# A minibinder against a Chloroflexota MarR family transcriptional regulator

Target sequence: MAQDSIAKTDTQDHIRMWRSFLETHSTVVKYLERRMQEQHSLPLAWWDVLQQLADDPEGRLRMGDLADSVLLTRSGITRLVDRMIVAGLVAREPCPGDRRGYYAVITQLGRDTIEKVGPDHSKDAWEIFLGHITEEEADVLGKVFNRVLTASR

Starting binder, 68 residues: MLSPAARRRRLRRARRWYVRAYRRYLETRGGEGALEAALELFLAWFYYMLNYFIARPDWFRAFRRRAR

The site on the regulator is mostly helical. Binder helix 1 runs past the target's acidic Asp48 and Asp55 and along its Ser69 to Leu71 stretch. Helix 2 covers an aromatic surface that includes target Trp18, Phe21, Phe129 and Phe145. A binder loop then passes target Glu115, and helix 3 rests against target Trp47 and Trp126.

All structures and outcomes here are predictions from a structural model, and none has been verified by measurement. Each round tests a binder mutation against the parent, the best design so far.

## Helix 2 and the aromatic surface

Round 1 introduces p.Phe42Met, which increases predicted affinity for the target. The phenylalanine lies against target Phe21 and Leu141; methionine keeps Phe21 and trades Leu141 for Met17. Elsewhere, binder Arg23 gains a hydrogen bond to the backbone of target Val70. A flexible, nonpolar chain may fit here more easily than a rigid ring. This design becomes the parent.

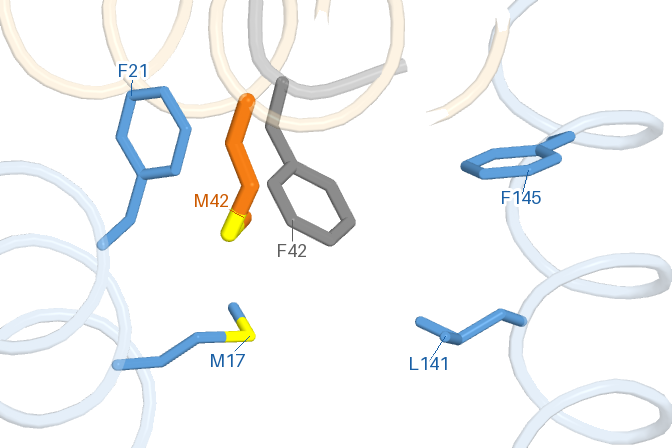
The p.Phe42Met site, with the old side chain gray, the new one orange, and target Met17, Phe21, Leu141 and Phe145 blue. Only one of the repeated predictions is pictured each time, with dashes for its possible hydrogen bonds; the text follows the consensus of the predictions, so the two can differ.

In round 2, the p.Tyr52Trp form is predicted to perform on a par with the parent. Tyrosine touches target Trp47, Gln51 and His121, of which tryptophan keeps only His121, and binder Tyr25 loses contact with target Trp18. The larger ring appears to be tolerated without offering an advantage, so the parent stays.

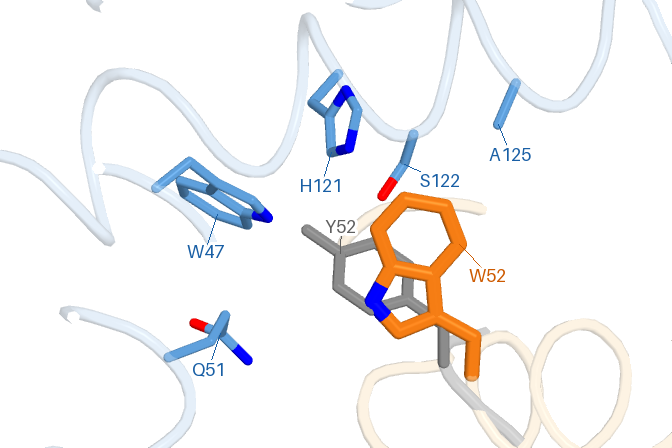
The p.Tyr52Trp site with target Trp47, Gln51 and His121.

Round 3 brings p.Ala38Tyr, which is expected to lower binding sharply. Alanine's methyl group sits against target Trp18, whereas the tyrosine variant cannot be placed reliably on the target. There is probably too little room for a bulky ring between the binder helix and that tryptophan. The parent keeps alanine.

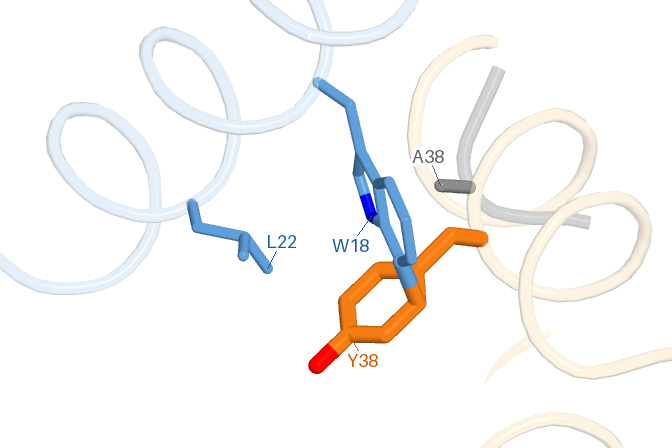
The p.Ala38Tyr site with target Trp18 and Leu22.

## Helix 3 and the preceding loop

In round 4, the binder bearing p.Phe63Pro is predicted to stick less well than the parent. Phenylalanine covers target Ser122, Lys123 and Trp126, while proline makes no lasting contact. Losing the ring probably matters, and proline, which lacks a backbone amide hydrogen, may also disturb helix 3. The mutation is dropped.

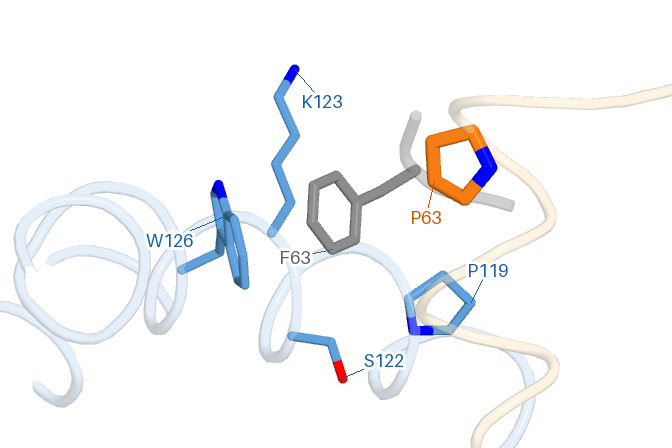
The p.Phe63Pro site with target Ser122, Lys123 and Trp126.

In round 5, the p.Arg56Thr form is modelled as gripping the target far less tightly. The loop arginine forms a salt bridge with target Glu115; with threonine, no dependable binding arrangement emerges. A short, neutral side chain cannot replace that charge pair, which may help to locate the loop. Arginine stays.

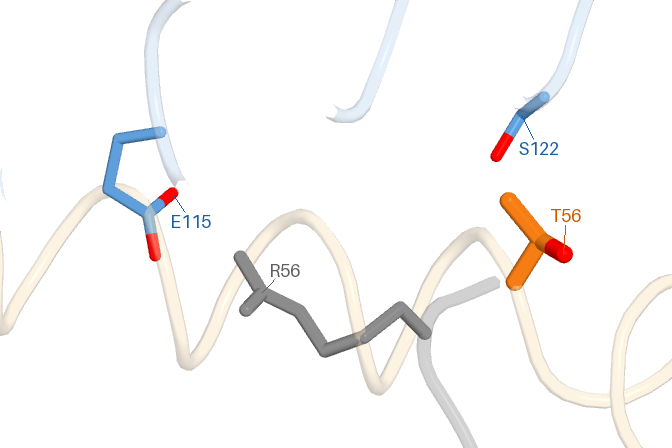
The p.Arg56Thr variant laid onto the parent's pose, with target Glu115 and Ser122.

## The binding faces of helices 1 and 2

Round 6 introduces p.Val19Leu, which decreases computed affinity. Valine nestles against target Ser69, Val70 and Leu71, but the leucine variant's position on the target is uncertain. Both side chains are hydrophobic, so shape is the likely issue, with the longer leucine crowding this stretch. Valine is retained.

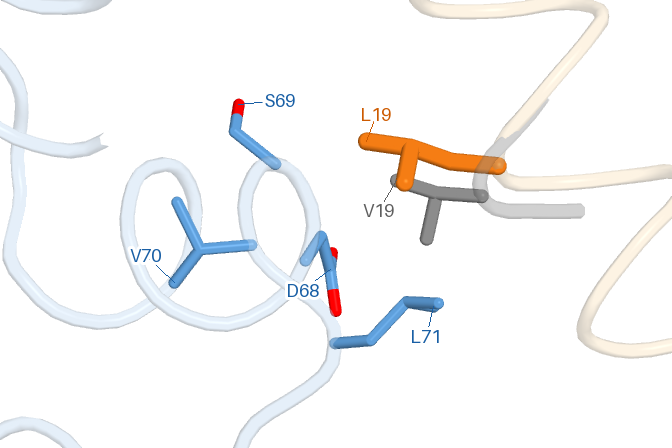
The p.Val19Leu site with target Ser69, Val70 and Leu71.

In round 7, the p.Trp45Gln form performs far worse than the parent in the prediction. Tryptophan spans target Phe21, His25, Val28 and Phe129, and with glutamine the model finds no convincing complex. A smaller, polar amide presumably cannot cover this largely nonpolar patch as the broad indole ring does. The parent stands.

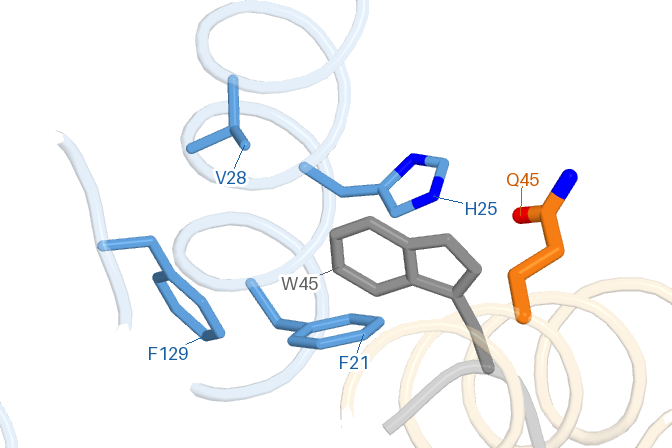
The p.Trp45Gln site with target Phe21, His25, Val28 and Phe129.

Round 8 brings p.Arg15Asn, which is expected to lower binding. Arginine lies along target Asp48 and Gln52, forms a salt bridge with Asp48 and donates a hydrogen bond to the backbone of target Ser69. The variant has no trustworthy placement, probably because asparagine lacks both the reach and the charge for this role. Arginine is kept.

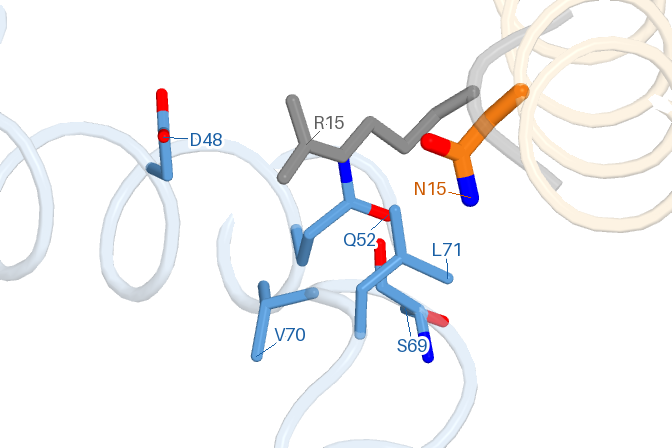
The p.Arg15Asn site with target Asp48, Gln52 and Ser69.

In round 9, the binder bearing p.Met42Gln is predicted to stick far less well than the parent. Methionine rests on target Met17 and Phe21, whereas glutamine leaves the binding arrangement unresolved. The side chains are similar in length and flexibility, which points to polarity as the problem. Taken with round 1, this suggests a position best suited to something both pliable and nonpolar. Methionine remains.

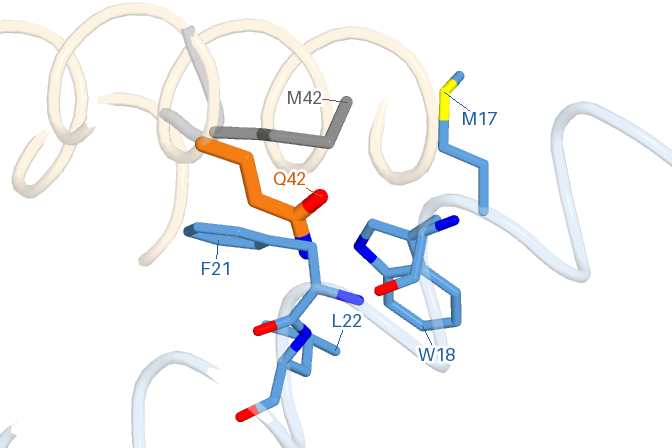
The p.Met42Gln variant laid onto the parent's pose, with target Met17 and Phe21.

In round 10, the p.Leu41Phe form is modelled as gripping the target more tightly. Leucine reaches only target Phe21; phenylalanine keeps that contact and extends to target Trp18 and His25. A flat ring seems to fill the space among these aromatic side chains more completely. This becomes the parent, carrying p.Leu41Phe/p.Phe42Met.

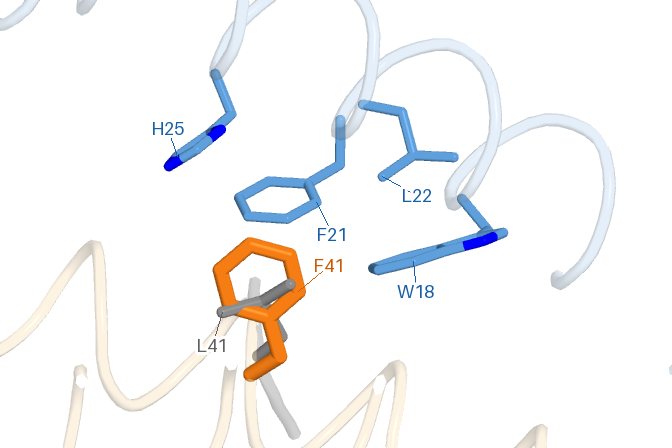
The p.Leu41Phe site with target Trp18, Phe21 and His25.

Round 11 introduces p.Ala38Ser, which leaves predicted affinity essentially unchanged. Serine sits against target Trp18 as alanine does. Set beside the tyrosine result, this suggests that small size matters more here than strict hydrophobicity. With nothing gained, alanine stays.

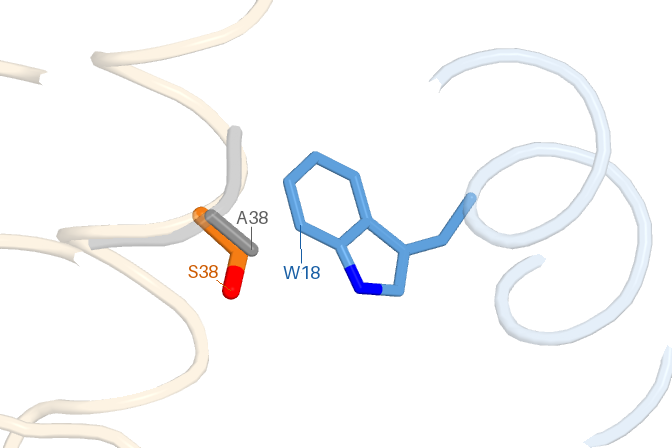
The p.Ala38Ser site with target Trp18.

Round 12 repeats p.Tyr52Trp on the current parent, and the computed performance is again about level. Tyrosine touches target Trp47, Gln51, His121 and Ser122, while tryptophan touches His121 and Ala125. Either ring reaches target His121 in both backgrounds, which may explain the tolerance. Tyrosine is kept.

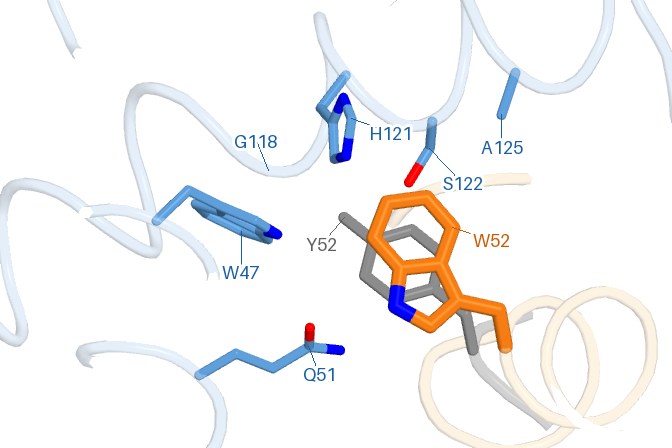
The p.Tyr52Trp site with target Trp47, His121, Ser122 and Ala125.

## The polar contacts of helix 1

Round 13 brings p.Arg12Tyr, which is expected to leave binding intact. Arginine contacts target Asp55 and forms a salt bridge with Asp56; tyrosine instead meets target Gln52 and Leu61. Binder Arg16 gains contact with target Asp68 and a hydrogen bond to the Asp65 backbone. Binder Tyr52 gains a hydrogen bond to target His121 but leaves Gln51, and binder Phe53 leaves target Ser122. Gains and losses appear to cancel, and the parent stands.

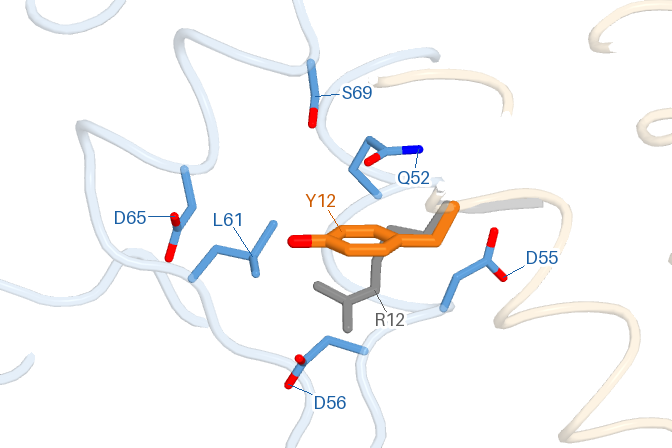
The p.Arg12Tyr site with target Gln52, Asp55, Asp56 and Leu61.

In round 14, the binder bearing p.Arg23Lys is predicted to stick about as well as the parent. Arginine donates a hydrogen bond to the backbone of target Val70, and lysine bonds to the backbones of target Ala67 and Val70. Either long, positive donor seems to suit these carbonyl groups. Arginine remains.

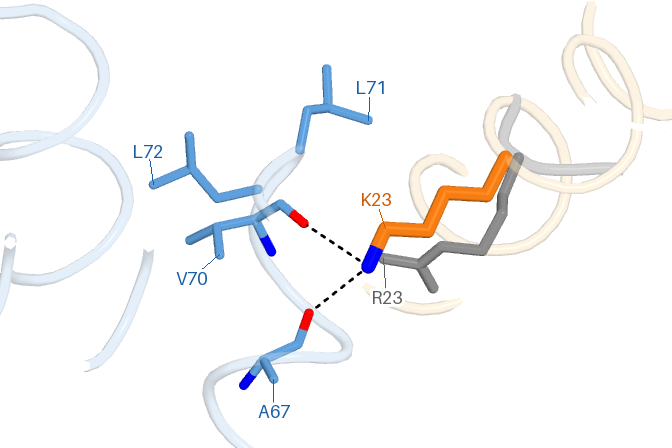
The p.Arg23Lys site with target Ala67 and Val70.

## The middle and flank of helix 2

In round 15, the p.Phe46Pro form is modelled as gripping about as tightly as the parent. Phenylalanine contacts target Phe129 and Phe145, while proline contacts Phe21 and Phe145. Binder Tyr18, Leu35 and Phe41 pick up target His25, Trp18 and Leu22, respectively. Meanwhile binder Arg8 loses target Asp55, and binder Tyr25 and Phe41 lose target Trp18. Proline usually strains a helix, and this reshuffling does not clearly explain the tolerance. The mutation is not carried forward.

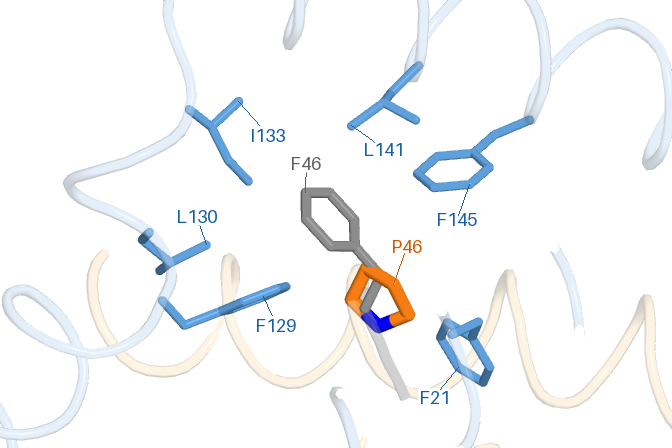
The p.Phe46Pro site with target Phe21, Phe129 and Phe145.

Round 16 introduces p.Leu39Arg, which increases predicted affinity. Leucine only grazes target Met17, and arginine has no persistent partner, so local contacts do not explain the gain. Farther along, binder Tyr47 now meets target Phe145 and Leu149, and binder Leu50 meets target Leu141, although binder Phe60 loses target Trp126. The benefit may come indirectly, from how helix 2 settles. The mutation joins the parent.

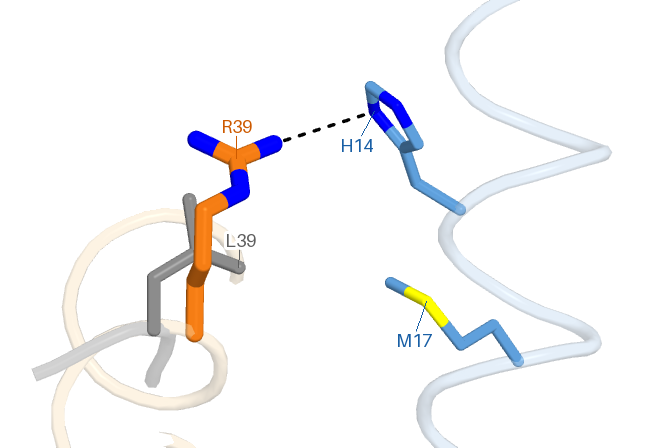
The p.Leu39Arg site with target His14 and Met17.

## The edges of the interface

In round 17, the p.Leu11Phe form is predicted to outperform the parent. Leucine just brushes target Asp55, whereas phenylalanine lies against target Gln51. Binder Tyr52 also gains target Ala125, and binder Phe60 recovers target Trp126. The ring plausibly offers the glutamine a broader surface, though the distant changes may contribute. This design is the new parent.

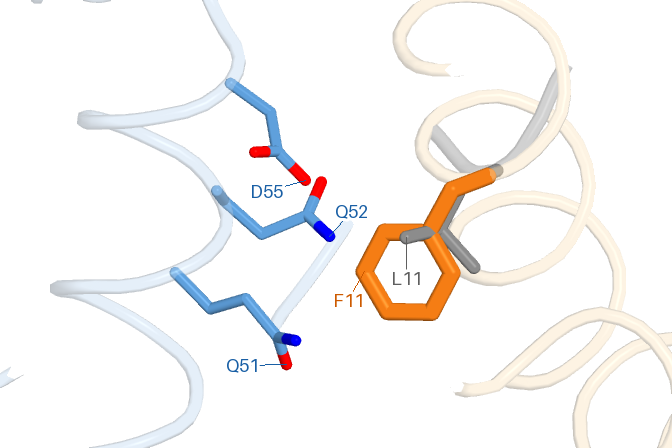
The p.Leu11Phe site with target Gln51, Gln52 and Asp55.

Round 18 brings p.Leu35Phe, which is expected to leave binding much as it is. Neither side chain keeps a consistent contact with the target, so the added ring apparently has nothing to engage. Leucine stays.

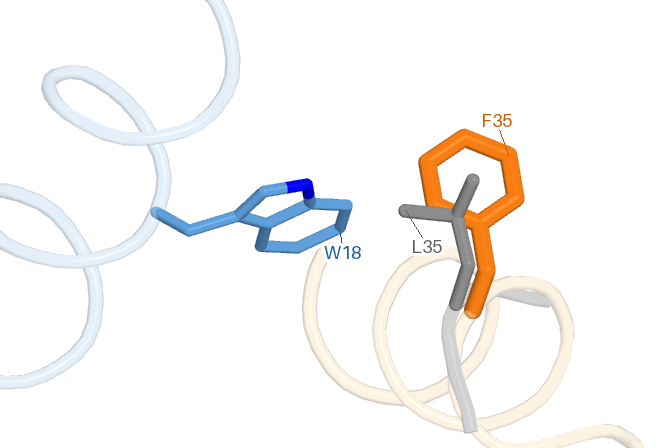
The p.Leu35Phe site with target Trp18.

In round 19, the binder bearing p.Ala67Arg is predicted to stick about as well as the parent. This position lies at the end of helix 3, where neither residue engages the target, and the added charge is probably too distant to matter. The parent is unchanged.

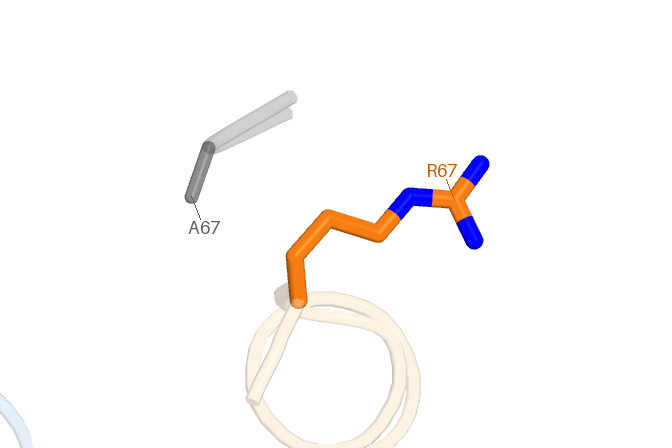
The p.Ala67Arg site, with the parent laid onto the new pose and no target residue close enough to draw.

## The whole interface

The best design is the round 17 parent, p.Leu11Phe/p.Leu39Arg/p.Leu41Phe/p.Phe42Met. It is predicted to bind far better than the starting design, and its interface is modelled with confidence.

Final binder: MLSPAARRRRFRRARRWYVRAYRRYLETRGGEGALEAAREFMLAWFYYMLNYFIARPDWFRAFRRRAR

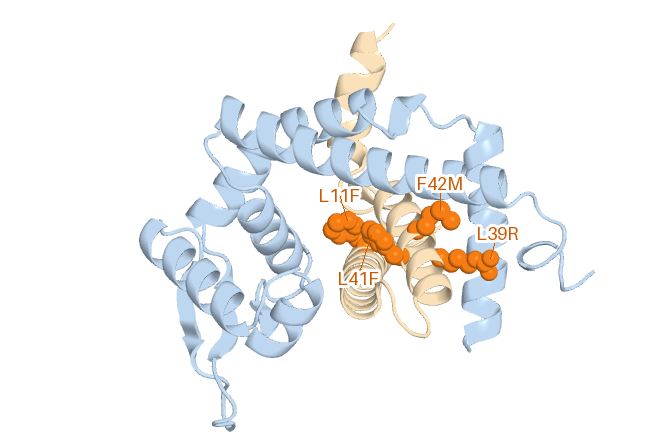
The final complex, with the target pale blue, the binder pale orange and side chains that differ from the start as orange spheres.

The predictions favor a closely fitted, nonpolar face on binder helix 2. That means tryptophan at 45 over target Phe21, His25, Val28 and Phe129, phenylalanine at 41 among target Trp18, Phe21 and His25, methionine at 42 beside target Met17, and a small residue at 38. On the other helices, they favor compact valine at 19, phenylalanine at 11 against target Gln51 and phenylalanine at 63 against target Trp126.

Around this core, they favor binder arginines at 15 and 56, paired with target Asp48 and Glu115, and another at 39, whose benefit seems indirect. Binder positions 12, 23, 35, 46, 52 and 67 tolerate the substitutions tried, without gain. The changes to avoid, on these predictions, are added bulk at 19 or 38, a polar amide at 42 or 45, short neutral side chains at 15 or 56, and proline at 63.